User: The target is a polysaccharide biosynthesis domain-containing protein from Bilateria, possibly just one domain of it: MSNVSSGVDPSGLLEAAKTLSRPAEEFVNHQDVELQWAIKASEHMEIHFSLLKAVDPKFLKLTPVDQQLLEDFNVTFGKQVNLAKIDEIALKSEESKALWRDFCNRYQELVEDFNFATILRLDSSEDYSQENTTLVPRVQFLAIEIARNRFGLNDDIRRKFGSISATETQS

The starting design is a 69-residue minibinder: QSFFRSKEFISFLAKKLKEFLENDSWQGEELREKMAEYLKEEEESGSSISSLASFFGMDEEELLEFVLQ

Modelled complex:
């Protein structure tokens, strides 16, 4: 029935046709930058949370300019940001984004990759999750987490999620 | 093992990056290009500790010391 004149096995041709039918712009846009970044971001999240589980956050140094970032954050925002539990809608408002853009731009020459997308927990007392995640520029992440460390807002992570214990007596 | 390595969470993060570049970044396409260059350089180097130190703005020795505590 009917497939003699076109009876070549089409499986290889079908795969080639699928590849060739992809729009060139879509193919370029899917150089996997977003996926590659997501994989690296997951690694960074795991290490960041592991640090918070293992050490007193007041001793973490996140940049060579931690003190400058902290002082600037305090002057610029004061108590206006609820660091313990960030309101994502407020954080992403045009007014807030404009203030944070100006803040971040001050560090363009001091922080490598100063505006790269960086994962931030909204609630400082919880682990990263789909519900407890937003993206911000790197300098914004640094300012917020430095302040969280210095104000004790990351202290609960070690107690809630850490496995450090004196149970070695039993082993 | 980790939820953060699941295809679901990785896809979620990739979608969030697209949204960030469109809505929250003041240099969207230029930033995407810089990030692509960063990722290519990291892949060629193969050094996780070097990439992580740069990400957190730390010296490799400082980061390694914290990790090994």
């Amino acid at each position: 029935m009917s497939n003699v004149s076109s009876g070549v096995d089409p499986s290889g041709l079908l795969e080639a046709a699928k590849t060739l039918s992809r729009p060139a712009e879509e193919f370029v846009n899917h150089q996997d930058v977003e996926l590659q970044w997501a994989i690296k971001a997951s690694e960074h999240m795991e290490i960041h949370f592991s640090l918070l589980k293992a050490v007193d956050p007041k001793f973490l140094k996140l940049t060579p300019v931690d003190q400058q970032l902290l002082e600037d954050f305090n002057v610029t925002f004061g108590k206006q940001v609820n660091l313990a539990k960030i309101d994502e809608i407020a954080l992403k408002s045009e007014e807030s984004k404009a203030l944070w853009r100006d803040f971040c731009n001050r560090y363009q020459e001091l922080v490598e990759d100063f505006n790269f997308a960086t994962i931030l927990r909204l609630d400082s007392s919880e682990d990263y999750s789909q519900e407890n995640t937003t993206l911000v520029p790197r300098v914004q992440f640094l300012a917020i987490e430095i302040a969280r460390n210095r104000f004790g807002l990351n202290d609960d992570i070690r107690r809630k999620f850490g496995s450090i214990s004196a149970t070695e007596t039993q082993s | 093992q980790s939820f953060f390595r699941s295809k679901e969470f990785i896809s979620f993060l990739a979608k969030k990056l697209k949204e960030f570049l469109e809505n929250d970044s003041w240099q969207g396409e230029e930033l995407r290009e810089k990030m692509a260059e960063y990722l290519k350089e990291e892949e060629e180097s193969g050094s996780s500790i070097s990439s992580l130190a740069s990400f957190f703005g730390m010296d490799e020795e400082e980061l390694l010391e914290f990790v090994l505590q």

Where does it sit?

Reply: The binder's first helix lies along target Glu34, Ala38 and Leu135, and the following loop reaches target Asn115. Its second helix covers target Trp37 and Phe116, while the third and fourth meet the target helix carrying His44, Ile47 and Leu51. All structures and binding changes here are computed, not measured in a lab.

User: Taking the best design so far as the reference, say we mutate binder phenylalanine 55 to tryptophan. Gain, loss, or no real change in binding?

Reply: No real change is predicted, so the reference stays. In the third helix, the larger ring still meets target His44 and Thr118. It rests against target Arg138, but the backbone hydrogen bond to that residue disappears.

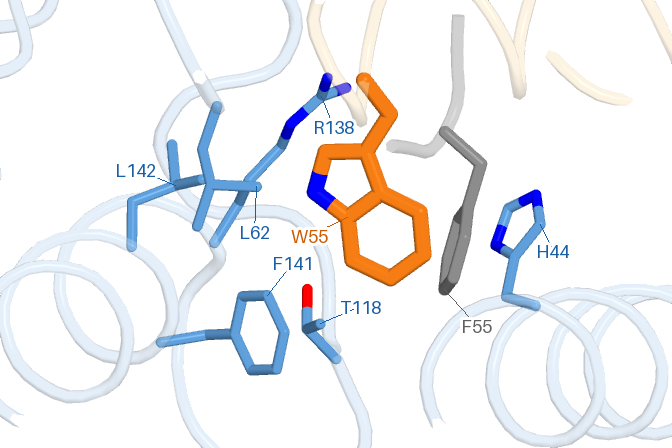
Phenylalanine 55 (gray) to tryptophan (orange), with target residues in blue, including His44, Thr118 and Arg138. Throughout, dashed lines are the polar contacts of just the one model drawn; only those that persist from model to model count as bonds in the text.

User: Were the binder to carry tryptophan 26 to glutamate and methionine 35 to glutamine, how would it fare?

Reply: Likely worse than the reference. Loop residue Trp26 nestles among target Arg101, Cys104, Asn105, Phe114, Asn115 and Pro137, whereas glutamate finds no lasting partner. In the second helix, Gln35 gives up target Trp37 and hydrogen-bonds to the target's Ala117 backbone. Either loss of nonpolar contact could be responsible.

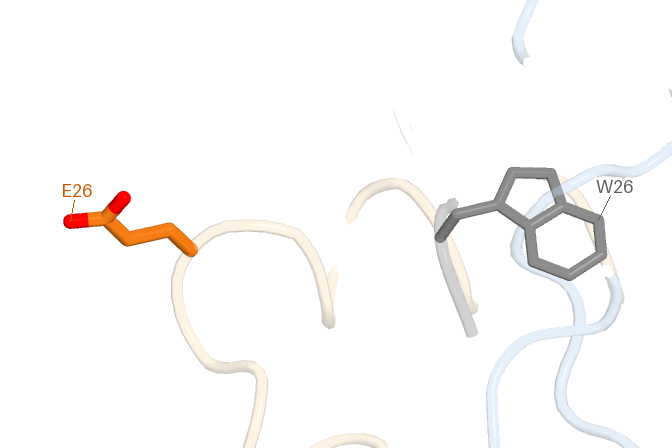
Tryptophan 26 to glutamate, with no target residue near enough to draw.

User: With phenylalanine 12 to tryptophan, does the binder become less sticky?

Reply: No, it is predicted to be equally sticky. Either ring at this first-helix position lies against target Gln130 and Thr133, so the extra bulk finds no new partner.

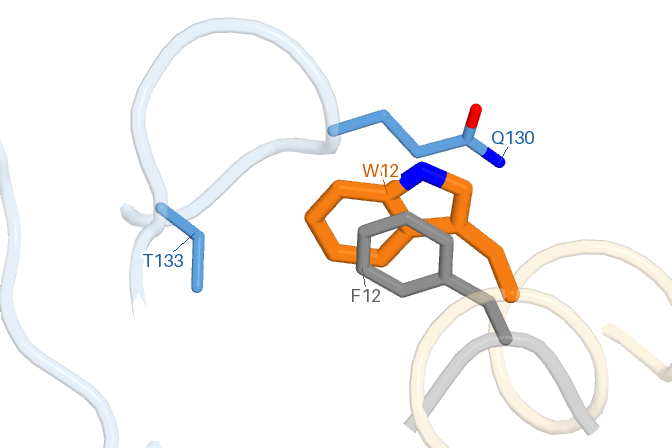
Phenylalanine 12 to tryptophan, beside target Gln130 and Thr133.

User: Give a verdict on glutamate 8 to aspartate: tighter, looser, or the same?

Reply: The same, by prediction. Both acids only graze target Gln130 from the first helix, so shortening the side chain has little to disturb.

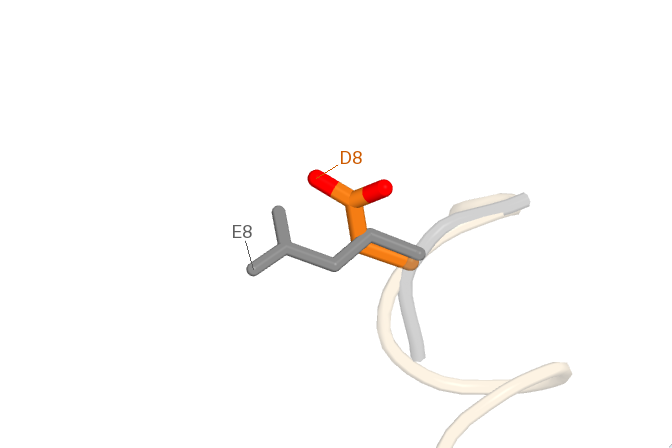
Glutamate 8 to aspartate, with no target residue close enough to show.

User: Say we mutate phenylalanine 12 to serine. Gain, loss, or no real change?

Reply: No real change is expected. Serine keeps target Gln130 but no longer reaches Thr133, which suggests that the ring contributes little.

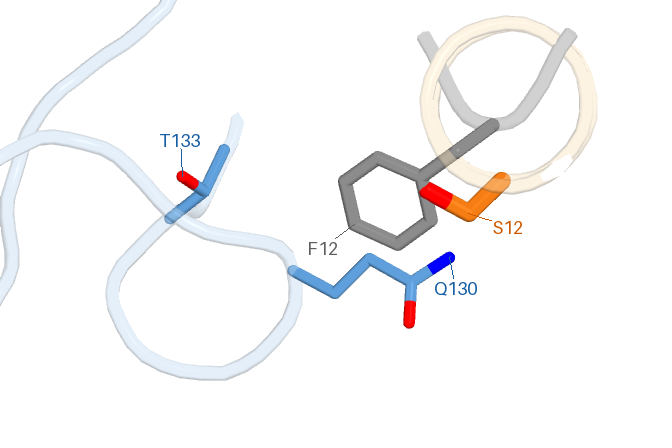
Phenylalanine 12 to serine, near target Gln130 and Thr133.

User: How would the binder fare with phenylalanine 12 to methionine and phenylalanine 66 to isoleucine?

Reply: Likely on par with the reference. Met12 touches target Gln130 but not Thr133, and fourth-helix Ile66 preserves the nonpolar contact with target Leu51. Neither ring seems essential here. The starting design remains the reference.

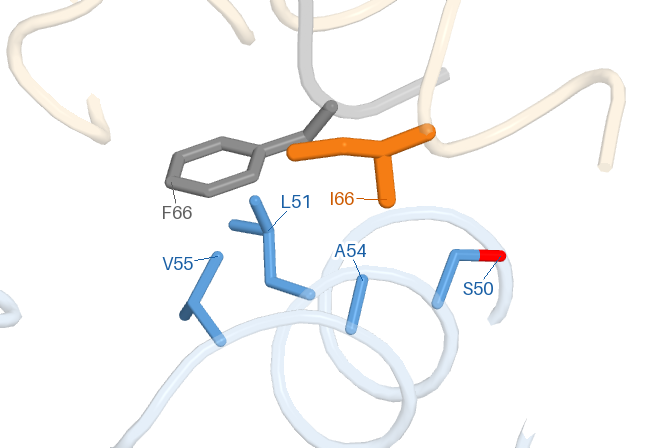
Phenylalanine 66 to isoleucine, by target Ser50, Leu51, Ala54 and Val55.

User: Does glycine 57 to asparagine make it less sticky?

Reply: No, it is predicted to be stickier, and this design becomes the reference. Glycine, in the loop after the third helix, only skims target Leu62, Thr63 and Pro64. Asparagine settles against Leu62 and Thr63 and hydrogen-bonds to the target's Lys61 backbone, plausibly anchoring the loop. Binder Phe56 and Leu63 also gain contact with target Leu51 and Ile47, respectively.

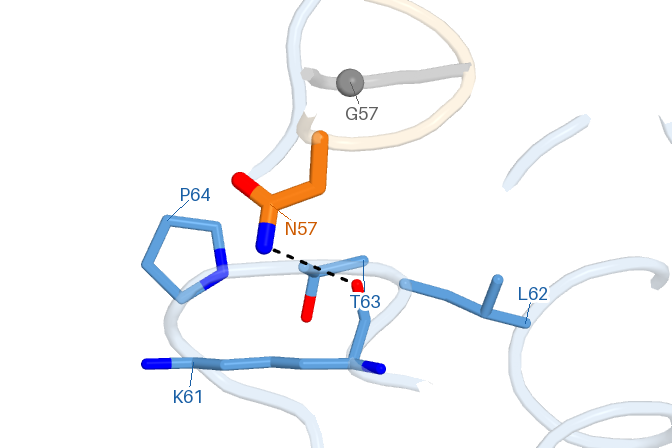
Glycine 57 to asparagine, alongside target Lys61, Leu62, Thr63 and Pro64.

User: Your verdict on serine 54 to glutamate?

Reply: Looser, as modelled. Third-helix Ser54 hydrogen-bonds to target Glu112, while glutamate holds no contact, perhaps because the acids repel. The binder shifts, and its Asn57 loses the bond to target Lys61.

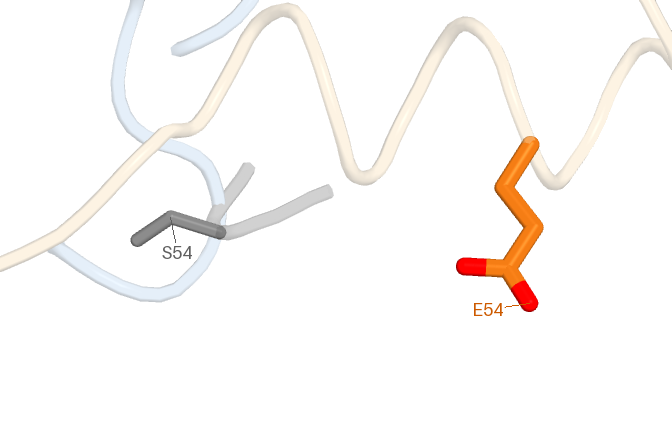
Serine 54 to glutamate, with no target residue within drawing range.

User: Say we introduce phenylalanine 4 to tryptophan and lysine 34 to phenylalanine. Gain, loss, or no real change?

Reply: A predicted loss. Near the binder's N-terminus, Trp4 keeps target Met45 and Asp127 but trades Tyr128 for Glu46. In the second helix, Lys34 leans on target Phe116, and phenylalanine fails to hold that contact. The two effects cannot be separated.

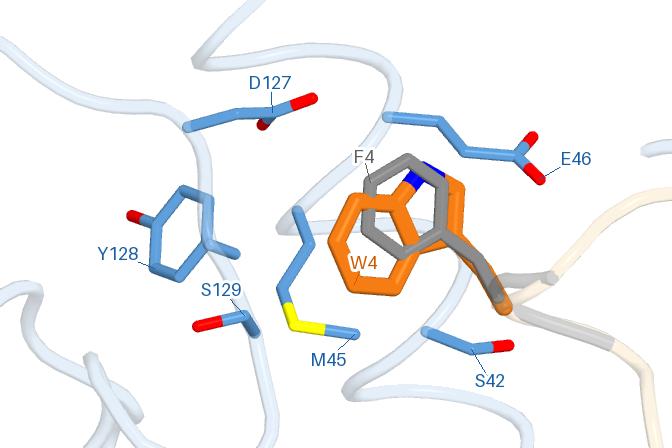
Phenylalanine 4 to tryptophan, near target Met45, Glu46, Asp127 and Tyr128.

User: Were it to carry glutamine 1 to leucine and leucine 52 to asparagine, how would it compare?

Reply: Likely better than the reference, and both mutations carry forward. Third-helix Leu52 rests against target Glu43, His44 and Ile47. Asparagine retains Ile47 and hydrogen-bonds to target Lys40, Glu43 and His44, while binder Ser51 also bonds to Lys40. Position 1 goes from brushing target Glu46 to having no stable partner. An amide suiting this polar patch is the likelier explanation, though neither mutation is tested alone.

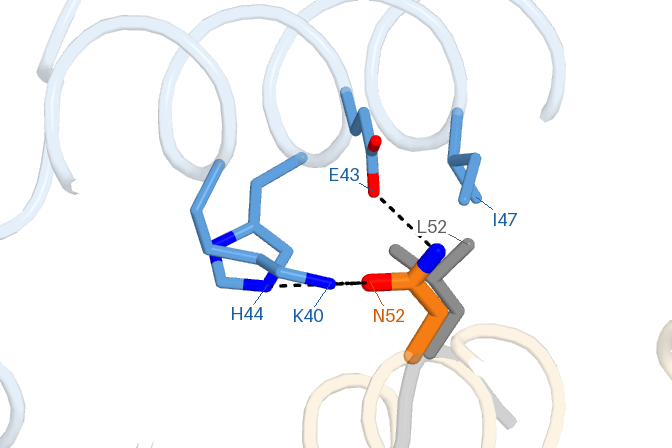
Leucine 52 to asparagine, among target Lys40, Glu43, His44 and Ile47.

User: On this reference, does phenylalanine 55 to tryptophan make the binder less sticky?

Reply: Yes, far less sticky by prediction. The ring leaves target His44, Thr118 and Arg138 for His48, Leu62 and Phe141. The binder moves, and its Ser51 and Asn52 lose their bonds to target Lys40. The same mutation is neutral in the starting design, so the added polar contacts may leave less freedom to accommodate a bigger ring.

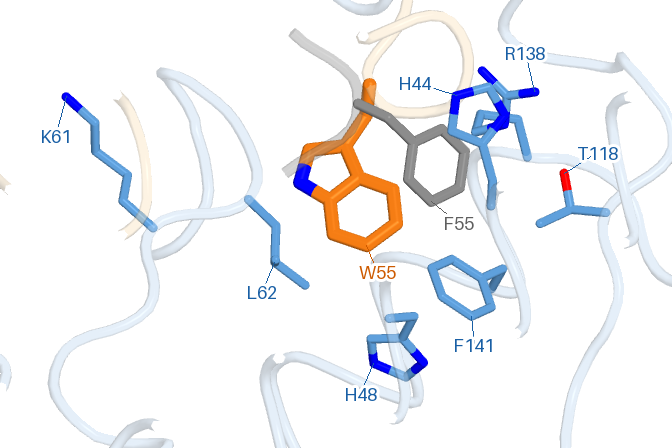
Phenylalanine 55 to tryptophan, with target His44, His48, Leu62, Arg138 and Phe141.

User: Tighter, looser, or the same for phenylalanine 4 to tyrosine with phenylalanine 12 to tryptophan?

Reply: Computed to be the same, so neither is kept. Tyr4 retains target Met45, Asp127 and Tyr128, reaches Glu46, and hydrogen-bonds to Asp127 and, through a backbone bond, Ser42. Trp12 meets target Gln130 and Thr133 as phenylalanine does. Extra hydrogen bonds need not help, possibly because they replace bonds to water.

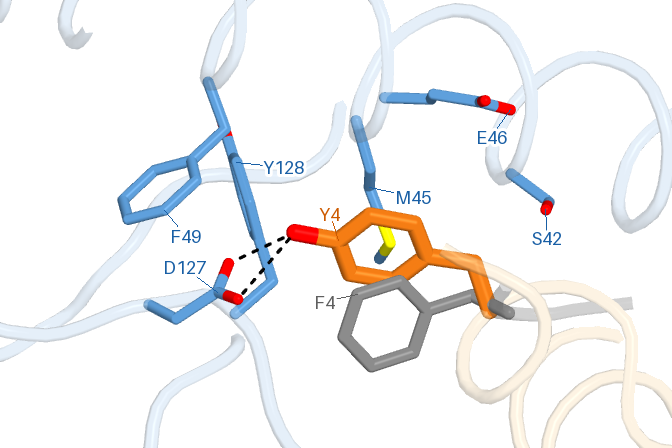
Phenylalanine 4 to tyrosine, beside target Ser42, Met45, Asp127 and Tyr128.

User: Say we make leucine 31 to methionine and phenylalanine 55 to leucine. Gain, loss, or no real change?

Reply: A large predicted loss. Second-helix Met31 keeps leucine's partners, target Asn115 and Phe116. Leu55 still touches target His44 and Arg138 but loses Thr118 and the backbone bond to Arg138. That points toward a poorer fit at position 55, without clearing Met31.

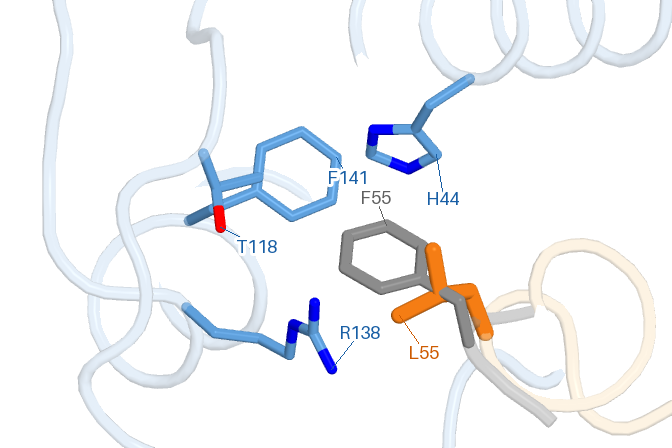
Phenylalanine 55 to leucine, near target His44, Thr118, Arg138 and Phe141.

User: How would it fare with arginine 32 to glutamate and tyrosine 38 to isoleucine?

Reply: Likely far worse than the reference. Both sit in the second helix. Arg32 forms a salt bridge with target Glu34, and glutamate puts a like charge there instead. Ile38 keeps target Asp113 and Phe116 but loses Trp37. Repulsion and reduced aromatic contact may both contribute.

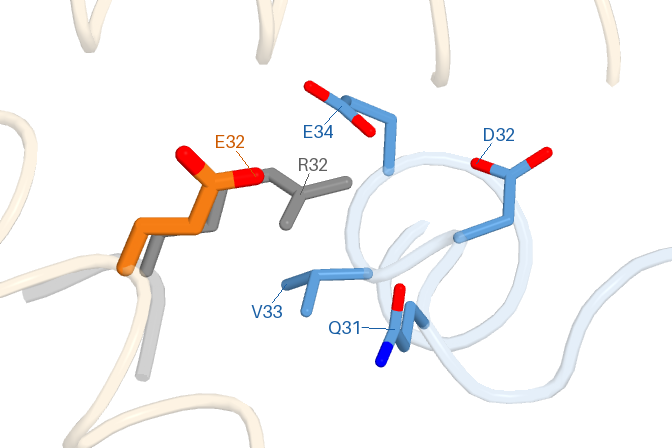
Arginine 32 to glutamate, next to target Val33 and Glu34.

User: Does methionine 35 to glutamine alone make it less sticky?

Reply: Yes, much less sticky in the prediction. Methionine lies against target Trp37 and Phe116. Glutamine keeps Phe116 and bonds to the target's Ala117 backbone, but both it and binder Tyr38 lose Trp37. This aromatic patch appears to prefer a nonpolar partner. It also means the earlier paired loss cannot be pinned on replacing binder Trp26.

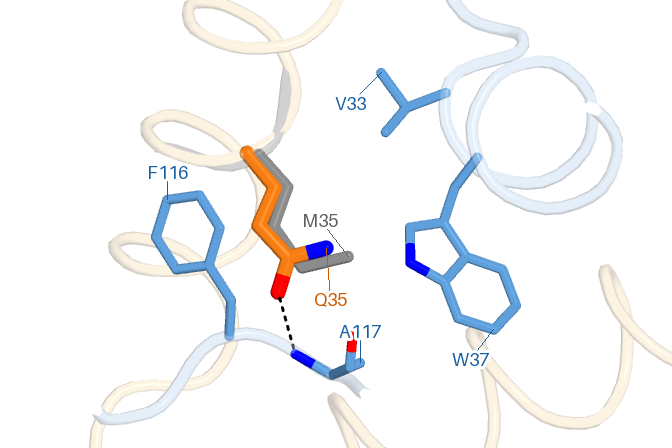
Methionine 35 to glutamine, by target Trp37, Phe116 and Ala117.

User: What is the verdict on leucine 17 to glutamine with phenylalanine 56 to asparagine?

Reply: Much looser, as modelled. First-helix Gln17 keeps target Glu34 and Trp37 but loses Leu135. Third-helix Phe56 spans target His44, Ile47, His48 and Leu51, of which asparagine retains only His44. The binder also shifts. Both mutations put amides against largely nonpolar surfaces, and either could drive the drop.

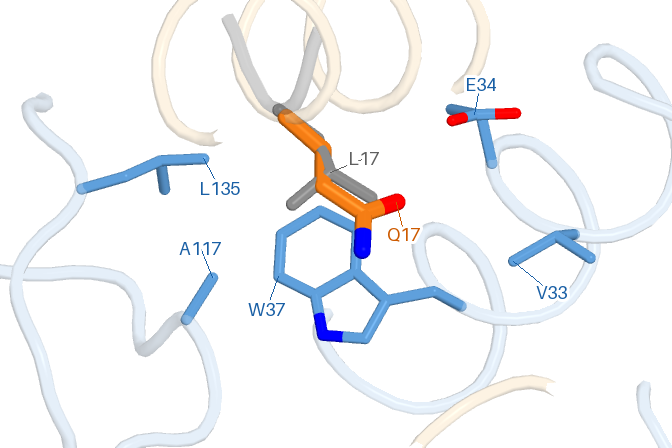
Leucine 17 to glutamine, near target Glu34, Trp37 and Leu135.

User: Say we mutate phenylalanine 55 to isoleucine. Gain, loss, or no real change?

Reply: A loss is predicted. Isoleucine leaves target His44, Thr118 and Arg138 for Leu51 and Leu62, forming a backbone-to-backbone bond with Leu62. The binder repositions, and its Asn52 loses the bonds to target Lys40 and Glu43. Being hydrophobic seems insufficient here, and phenylalanine's size and flat shape probably matter.

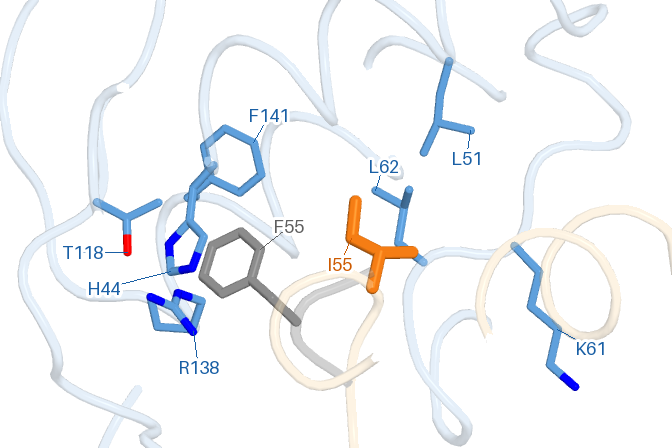
Phenylalanine 55 to isoleucine, with target His44, Leu51, Leu62, Thr118 and Arg138.

User: Were the binder to carry glutamate 42 to leucine, how would it do?

Reply: Likely worse than the reference. Second-helix Glu42 forms a salt bridge with target Lys40. Leucine still touches the lysine but cannot balance its charge, which plausibly explains the decline.

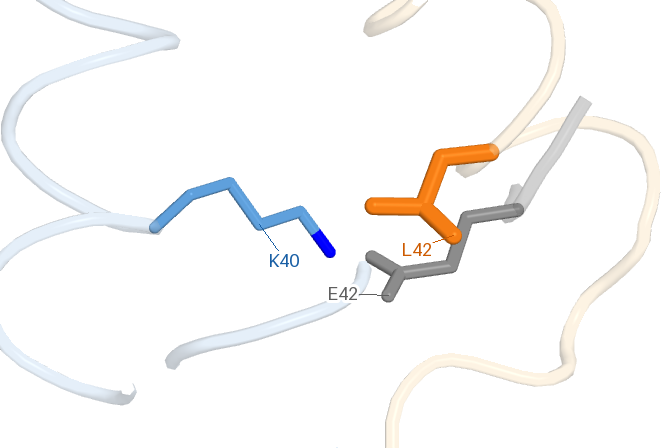
Glutamate 42 to leucine, facing target Lys40.

User: With glutamine 27 to leucine, does it become less sticky?

Reply: Yes, it is expected to be far less sticky. Loop residue Gln27 hydrogen-bonds to target Asn115, which leucine only grazes. Binder Tyr38 also loses target Trp37, and binder Asn52 its bond to target Lys40. The amide may help position the loop, although the contacts do not fully explain so large a drop.

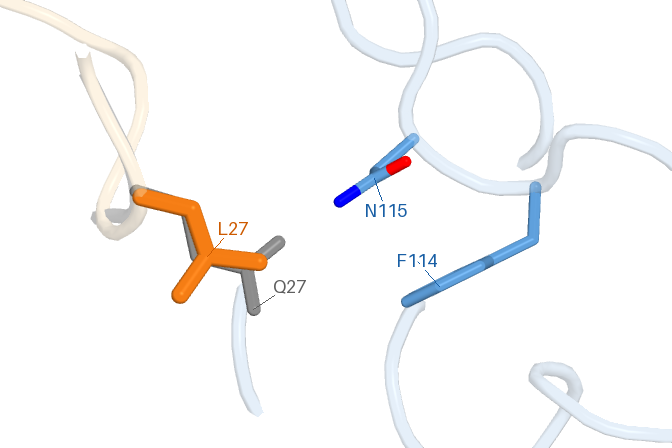
Glutamine 27 to leucine, beside target Phe114 and Asn115.

User: Which design comes out best, and what does this target want?

Reply: The best design carries glutamine 1 to leucine, leucine 52 to asparagine and glycine 57 to asparagine. It is predicted to bind far better than the start, with a confidently modelled interface: LSFFRSKEFISFLAKKLKEFLENDSWQGEELREKMAEYLKEEEESGSSISSNASFFNMDEEELLEFVLQ

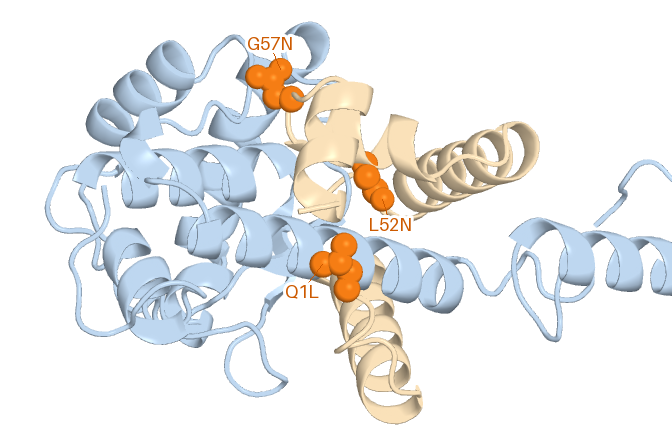
The final complex, with the target pale blue, the binder pale orange and the changed side chains as orange spheres.

The predictions favor a nonpolar core with well-matched polar contacts around it. The clearest core preferences are binder Met35 against target Trp37 and Phe116, and binder Phe55 against target His44, Thr118 and Arg138. Binder Leu17, Trp26, Tyr38 and Phe56 also look worth keeping as large nonpolar or aromatic side chains, though each is changed only alongside another mutation.

Among polar positions, the predictions favor binder Asn57 at the target's Lys61 backbone, Gln27 at target Asn115, Ser54 near target Glu112 and an acid at position 42 facing target Lys40. Evidence from paired mutations also supports binder Asn52 among target Lys40, Glu43 and His44, and binder Arg32 opposite target Glu34.

Binder position 12 tolerates varied side chains, while positions 8 and 66 accept the conservative changes tried. The predictions disfavor acids facing target Glu34 or Glu112, a polar replacement for binder Met35, leucine in place of binder Gln27 or Glu42, and larger or aliphatic substitutes for binder Phe55 once the neighboring polar contacts are in place.